User: What is the target, and where does the nanobody sit on it?

Model: It is a DUF86 domain-containing protein from Eubacteriales, possibly just one domain of it. The modelled site is a mostly helical surface with both hydrophobic and charged side chains. Every structure and binding effect here is inferred by computation, not observed.

User: These are the sequences, each numbered sequentially rather than by an antibody scheme.

Target: MPRIEDSERDINIISHILDYCRDIETTHAEFSRSKEKFFLTRTYQNAVGMCVLQIGELVKHLSPAFTKAHPSIDWRSAARARDIYAHHYGRMDFEIAWETATTVIDELTAFCEEYLS

Starting nanobody: QVQLQESGGGLVQAGGSLRLSCAASGGTVSSYDMGWFRQAPGKEREFVAASFEGLGNTYYADSVRGRFTISRDNAKNTVYLEMNSLKPEDTAVYYCAAVSQGETSSLLEEEIEFWGQGTQVTVSS

A model of the two together, with the target as the first chain:
Amino acid sequence: MPRIEDSERDINIISHILDYCRDIETTHAEFSRSKEKFFLTRTYQNAVGMCVLQIGELVKHLSPAFTKAHPSIDWRSAARARDIYAHHYGRMDFEIAWETATTVIDELTAFCEEYLS
Amino acid sequence: QVQLQESGGGLVQAGGSLRLSCAASGGTVSSYDMGWFRQAPGKEREFVAASFEGLGNTYYADSVRGRFTISRDNAKNTVYLEMNSLKPEDTAVYYCAAVSQGETSSLLEEEIEFWGQGTQVTVSS
């Protein structure tokens, strides 16, 4: 059985994840959600990357009960998304970084919005 | 101020290879993020390849990925574009481009600080 403290902590974590997801959406809007601009502009990459790093860290603190109850999100992949931005010295895989910043974040945003509604 | 001079353009048959050079003077290539753009007749100038200094990040327009390679030789103060498996649609004037290196640098065309004069590449079918 989940403890009340774990449920309240999970809700707070999801709320903060959504805040970062919305920051990513704001950044996409500033750059017209352009893949080319993402590849060529360090400011775009850095703004998204900081949010992805924070989201990955937050996901790691979700309770096991929460992640088991919501298998529609691949929480393990979400937690590892930060590694894309942390491990690719000089050889950042921008294709994977873009997929994370768009498809993965869109799915996570939709989940968080529904969960908190 | 850095000045950029391209060379190595010419006529080549489809399937052939060509290497363009961009020699820098008045500055060092290690102070810049560098790129190649091209403009075909009647079309807007388009991005081809980028080399971000420091960590060696490179990336390419989809139309050239796997066929073109951007590289640097800091000792010769030169940036290269090696073009393989050339197609008639690669026919264009190729421009070397530079922007001051930094965490806020951008190789978007409107952000480019320095341009070369261009070199013509013509790929015959």
């Amino acid at each position: 059985m989940p403890r009340i403290e774990d449920s309240e902590r999970d809700i707070n974590i999801i709320s903060h994840i959504l805040d970062y997801c919305r920051d990513i959406e704001t950044t996409h809007a500033e750059f017209s959600r352009s893949k080319e601009k993402f590849f060529l502009t360090r400011t775009y990459q850095n703004a998204v990357g900081m949010c992805v790093l924070q989201i990955g860290e937050l996901v790691k603190h979700l309770s096991p009960a929460f992640t088991k109850a919501h298998p529609s999100i691949d929480w393990r992949s979400a937690a590892r998304a930060r590694d894309i931005y942390a491990h690719h010295y000089g050889r950042m895989d921008f294709e994977i970084a873009w997929e994370t910043a768009t498809t993965v974040i869109d799915e996570l945003t939709a989940f968080c919005e529904e969960y908190l509604s | 101020q850095v000045q950029l001079q391209e060379s190595g353009g010419g006529l080549v048959q489809a399937g052939g290879s060509l290497r363009l050079s961009c020699a820098a003077s008045g500055g060092t290539v290690s102070s810049y993020d560098m790129g190649w753009f091209r403009q075909a007749p009647g079309k807007e100038r388009e991005f081809v390849a980028a080399s971000f200094e420091g960590l060696g990040n490179t990336y390419y327009a989809d139309s050239v990925r796997g066929r073109f390679t951007i590289s640097r030789d800091n000792a010769k103060n030169t940036v290269y574009l090696e073009m393989n498996s050339l197609k008639p649609e690669d026919t264009a004037v190729y421009y070397c481009a530079a922007v001051s290196q930094g965490e806020t640098s951008s190789l978007l065309e409107e952000e480019i600080e320095f341009w070369g004069q261009g070199t013509q590449v013509t790929v015959s079918s």

What happens with Ser105 to Asn plus Leu107 to Pro in the nanobody's CDR3?

Model: The pair is predicted to diminish binding, so the starting design remains the current lead. Originally, Ser105 and Leu107 form backbone hydrogen bonds with the backbones of the target's Arg42 and Leu40, respectively. The mutant has no reliable pose. Proline lacks a backbone NH and might disrupt that pairing, though neither mutation is isolated.

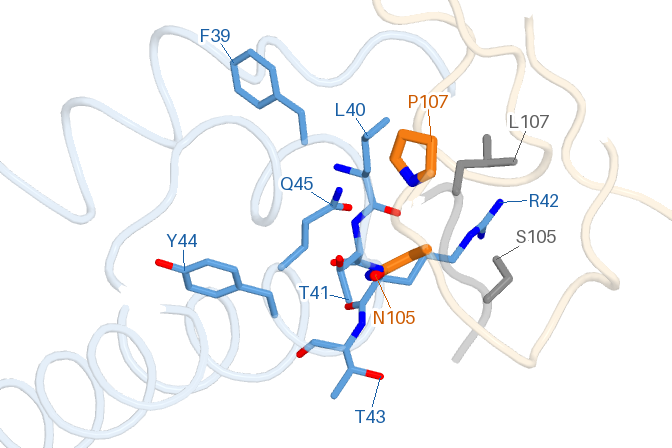
Ser105 to Asn and Leu107 to Pro on the earlier pose near Leu40 and Arg42, with old side chains gray, new ones orange and target residues blue. Only one of the repeated predictions is pictured each time, with dashes for its possible hydrogen bonds; the text goes by what most predictions agree on, which may be fewer bonds.

User: How about Asn57 to Tyr in CDR2?

Model: Computed binding goes up, making this the current lead. Asn57 hydrogen-bonds to the backbone of the target's Gly90 and Met92. Tyrosine instead lies against Phe94 and hydrogen-bonds to Gln45 and the Phe39 backbone, so a ring with a polar tip seems to suit this spot. Elsewhere, the nanobody's Gly102 gains a backbone hydrogen bond to the target's Arg42, which loses its salt bridge with the nanobody's Asp33.

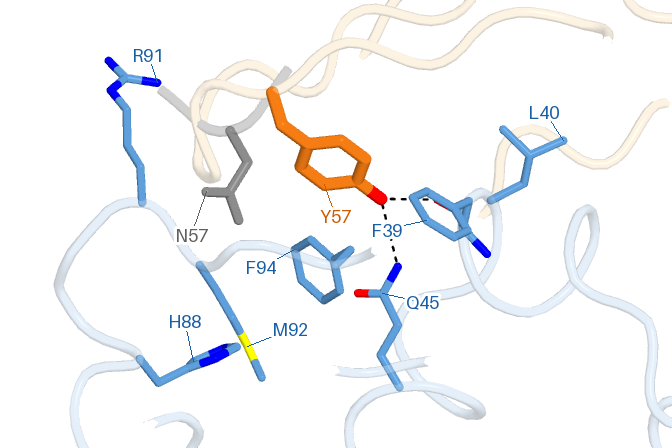
Asn57 to Tyr beside the target's Phe39, Gln45, Met92 and Phe94.

User: And Thr104 to Tyr in CDR3?

Model: Computed binding stays about level, so Thr104 remains. Either side chain rests against the target's Thr43, and the larger ring finds no new partner.

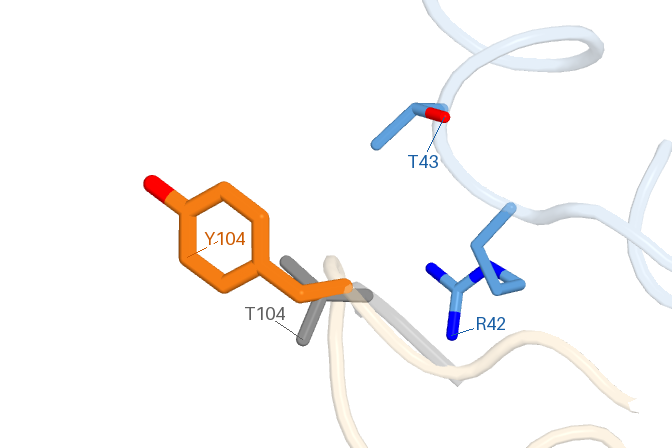
Thr104 to Tyr near the target's Arg42 and Thr43.

User: What about Tyr57 to Trp with Ser105 to Tyr?

Model: This mutant is expected to be a much weaker binder and is dropped. No dependable pose emerges. Tryptophan lacks the hydroxyl of Tyr57, while a ring at 105 could crowd the backbone pairing with the target's Arg42. Either could be responsible.

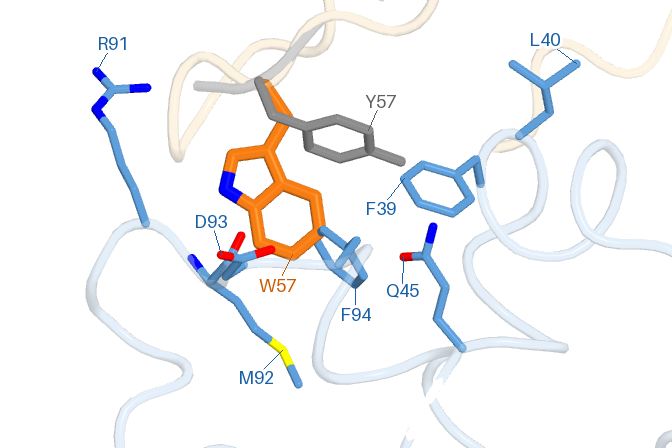
Tyr57 to Trp on the earlier pose, near the target's Phe39, Gln45 and Phe94.

User: Gly102 to Tyr and Ser106 to Asn, both in CDR3?

Model: Computed binding goes down sharply, and the current lead stands. There, the Gly102 backbone bonds to the target's Arg42 and Ser106 touches Thr41. The mutant's placement is uncertain, so its contacts cannot explain the loss.

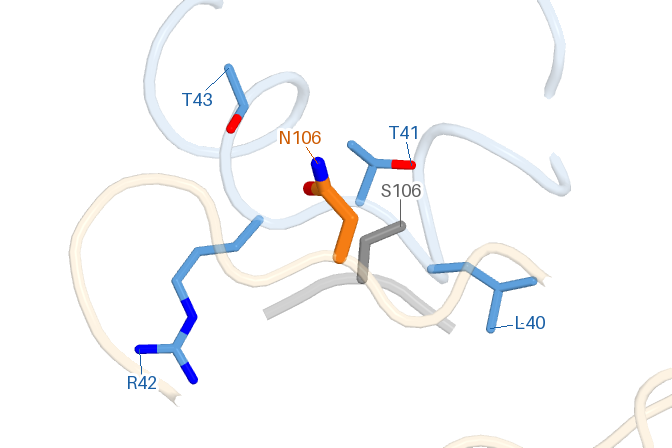
Ser106 to Asn near the target's Thr41 and Arg42.

User: What does Gly102 to Ser do alongside Glu111 to Leu?

Model: Together they are predicted to diminish binding greatly, and neither is kept. Ser102 only grazes the target's Arg42, losing glycine's hydrogen bond, while position 111 makes no lasting contact either way. The loop may need glycine's flexibility, although an indirect effect from Leu111 is possible.

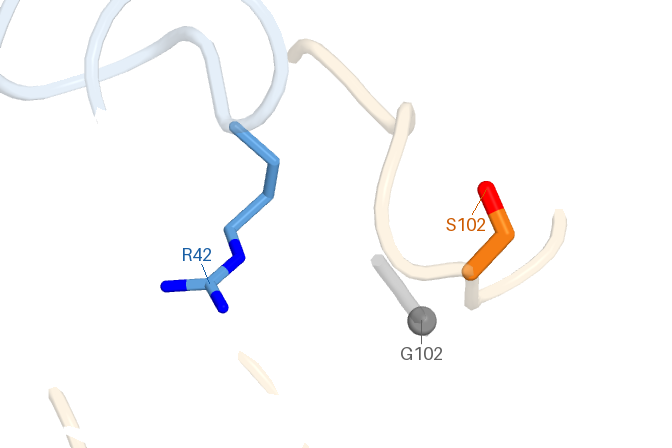
Gly102 to Ser beside the target's Arg42.

User: In CDR2, what about Leu55 to Phe plus Tyr59 to Leu?

Model: A far weaker binder is expected, so both are discarded. In the current lead, Leu55 lies against the target's Arg42 and Phe94, and Tyr59 covers Glu36, Phe39 and Leu40. The mutant cannot be placed reliably. A rigid ring at 55 may fit poorly, or leucine at 59 may cover too little.

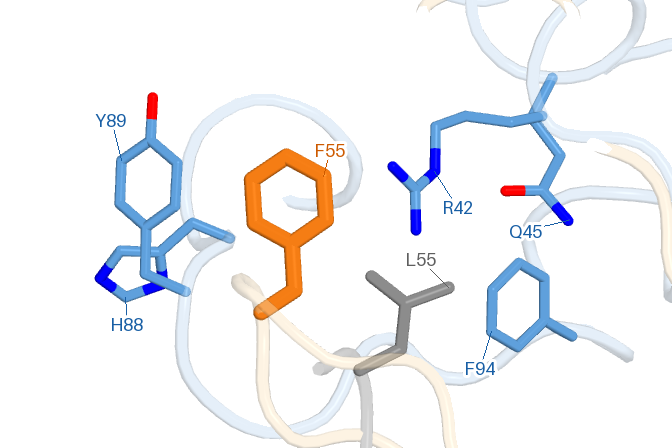
Leu55 to Phe near the target's Arg42, Gln45 and Phe94.

User: Glu109 to Asp in CDR3?

Model: Predicted binding is essentially unchanged, and Glu109 stays. The mutation preserves the charge, and neither residue consistently touches the target.

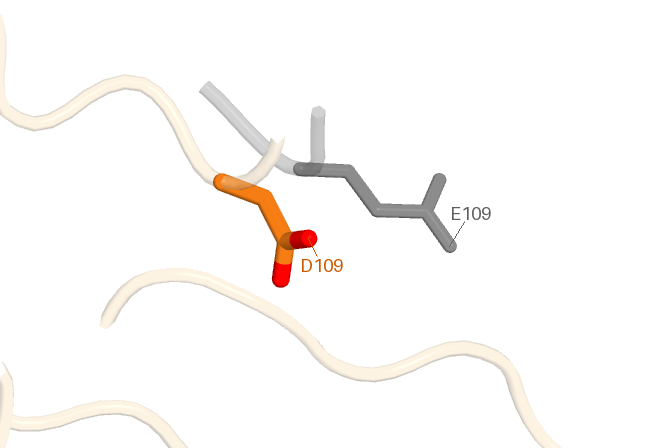
Glu109 to Asp, with no target residue close enough to draw.

User: How do Phe52 to Val and Gly54 to Ser fare in CDR2?

Model: They are predicted to boost binding, and the mutant becomes the current lead. Phe52 sits against the target's Leu40, whereas valine just brushes Phe39. Ser54 lightly touches Arg42, where glycine has no stable contact. The nanobody's Tyr57 now settles against the target's Phe39, and its Leu107 against Leu40. Less bulk at 52 may let these neighbours seat better, but the two mutations' effects are not separated.

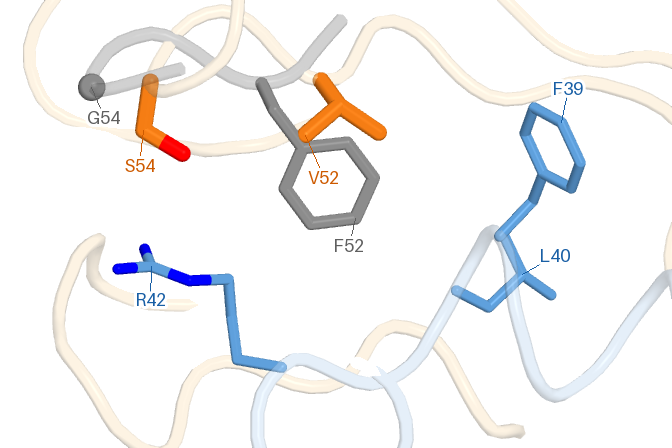
Phe52 to Val and Gly54 to Ser near the target's Phe39, Leu40 and Arg42.

User: And Glu111 to Asn?

Model: Computed binding holds steady, so the current lead is retained. Neither residue engages the target, and the negative charge here appears dispensable.

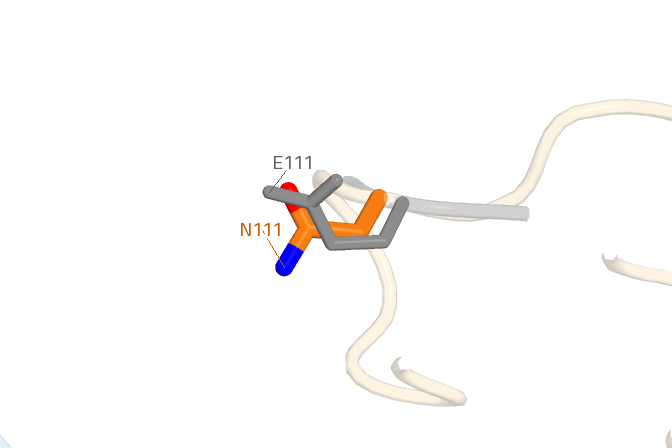
Glu111 to Asn, with no target residue within drawing range.

User: What about Tyr57 to His with Leu108 to Ser?

Model: This is expected to be a much weaker binder, with no trustworthy pose, and is set aside. Histidine may not reach Tyr57's partners on the target, Phe39, Gln45 and Phe94. Serine also removes the hydrophobic bulk that Leu108 lays against the target's Lys37 and Leu40. Both losses could matter.

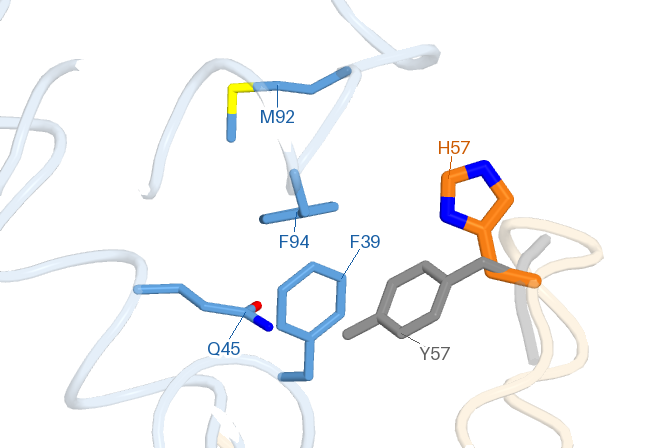
Tyr57 to His on the earlier pose, near the target's Phe39, Gln45 and Phe94.

User: Tyr59 to Asp together with Gly102 to Leu?

Model: Computed binding goes down steeply, leaving the current lead in place. Aspartate puts a negative charge where Tyr59 meets the target's Glu36 and Phe39, and leucine adds bulk where Gly102 bonds to Arg42. Repulsion and crowding are plausible, but the pose is too uncertain to tell.

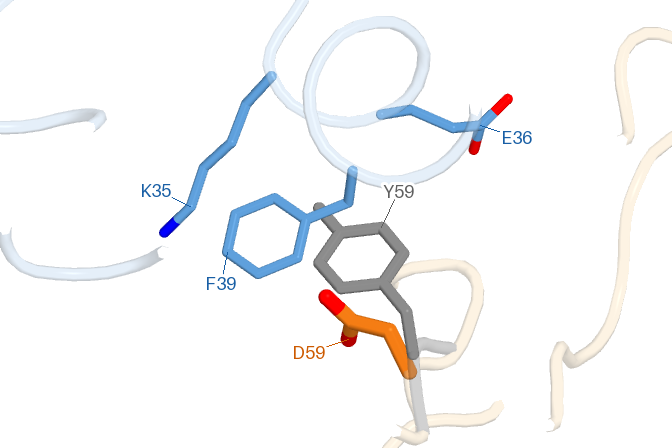
Tyr59 to Asp on the earlier pose, near the target's Lys35, Glu36 and Phe39.

User: How about Val52 to Pro and Gly102 to Ala?

Model: The combination is predicted to diminish binding substantially and is not carried forward. Proline loses valine's faint contact with the target's Phe39, and Ala102 merely skims Arg42 without the hydrogen bond. This echoes Ser102, suggesting that even a small side chain is unwelcome, though proline may contribute.

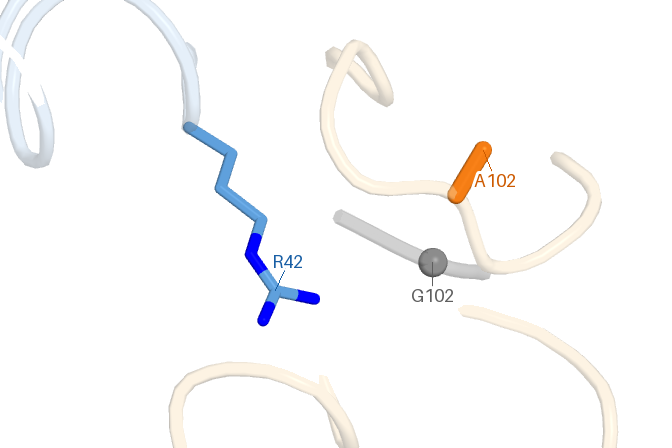
Gly102 to Ala beside the target's Arg42.

User: What happens with Leu55 to Arg plus Thr104 to Tyr?

Model: The mutant is expected to be a stronger binder and takes over as the current lead. Arg55 keeps leucine's contacts with the target's Arg42 and Phe94 and adds hydrogen bonds to Gln45 and Asn46, which apparently outweigh the nearby positive charge of Arg42. Tyr104 touches Thr43, just as threonine does. Since Tyr104 alone makes little difference in an earlier design, arginine is the likelier cause.

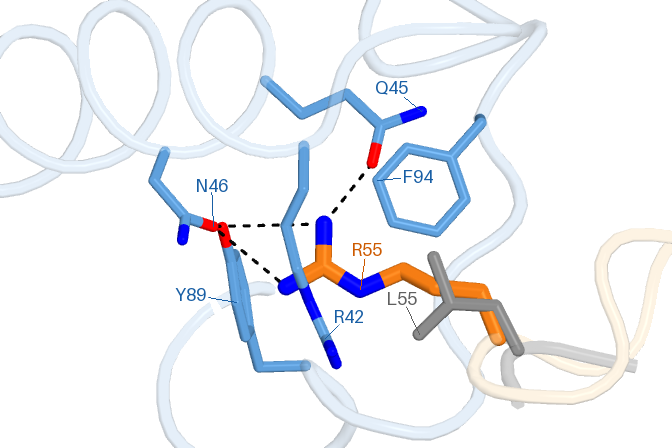
Leu55 to Arg among the target's Arg42, Gln45, Asn46 and Phe94.

User: And Leu107 to Lys?

Model: Computed binding goes down markedly, so Leu107 stays. Leucine both nestles against the target's Leu40 and pairs with its backbone, while the mutant has no convincing pose. A charged side chain probably suits this hydrophobic contact poorly.

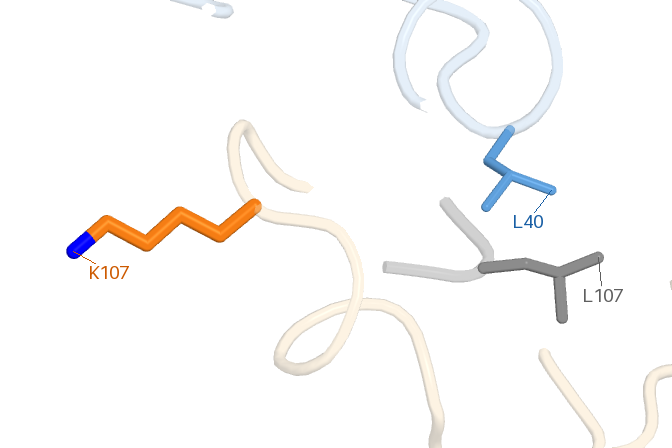
Leu107 to Lys on the earlier pose, beside the target's Leu40.

User: What about Val52 to Phe with Ile112 to Val?

Model: These are predicted to diminish binding, and the current lead is kept. Phe52 contacts the target's Phe39 and Leu40 more fully than valine does, but the nanobody's Leu107 loses its side-chain contact with Leu40. The ring may displace a more useful contact. Position 112 stays clear of the target, though an indirect effect cannot be excluded.

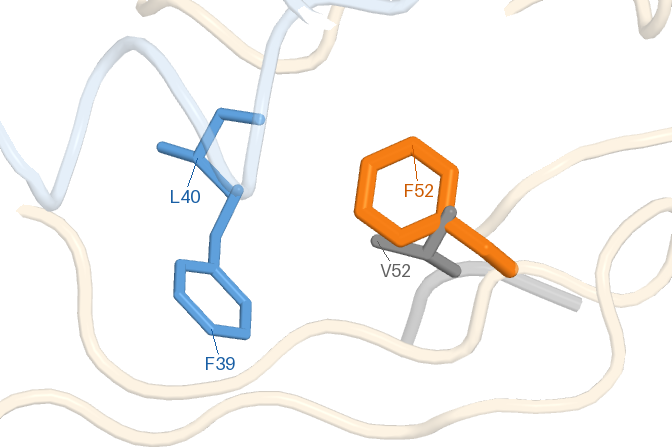
Val52 to Phe near the target's Phe39 and Leu40.

User: Which design comes out best overall?

Model: The one carrying Phe52 to Val, Gly54 to Ser, Leu55 to Arg, Asn57 to Tyr and Thr104 to Tyr. It is expected to be a much stronger binder than the start, and its interface is modelled with confidence.

Final nanobody: QVQLQESGGGLVQAGGSLRLSCAASGGTVSSYDMGWFRQAPGKEREFVAASVESRGYTYYADSVRGRFTISRDNAKNTVYLEMNSLKPEDTAVYYCAAVSQGEYSSLLEEEIEFWGQGTQVTVSS

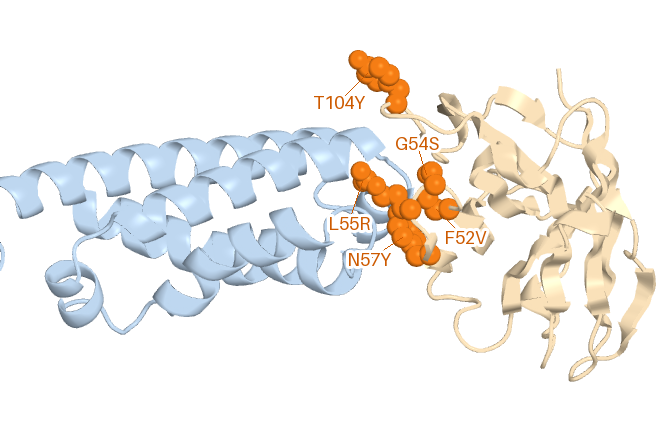
The final complex, with the target pale blue, the nanobody pale orange and the changed side chains as orange spheres.

User: So what does this target want from a binder?

Model: In CDR2, the predictions favor tyrosine at 57, lying against the target's Phe39 and Phe94 while hydrogen-bonding to Gln45, and arginine at 55, reaching Gln45 and Asn46. They also support keeping Tyr59 against Glu36 and Phe39, and a modest side chain such as valine at 52, accompanied by Ser54.

In CDR3, they favor preserving the backbone pairing of Ser105 and Leu107 with the target's Arg42 and Leu40. The target's Leu40 is best surrounded by hydrophobic side chains, here Leu107, Leu108 and framework Phe47. Position 104 accepts threonine or tyrosine, while Asp109 and Asn111 make little difference.

The clearest thing to avoid is lysine at 107. The predictions also discourage proline there, any of the tested replacements for Gly102, and swapping out Tyr57 or Tyr59, although that evidence comes from paired mutations.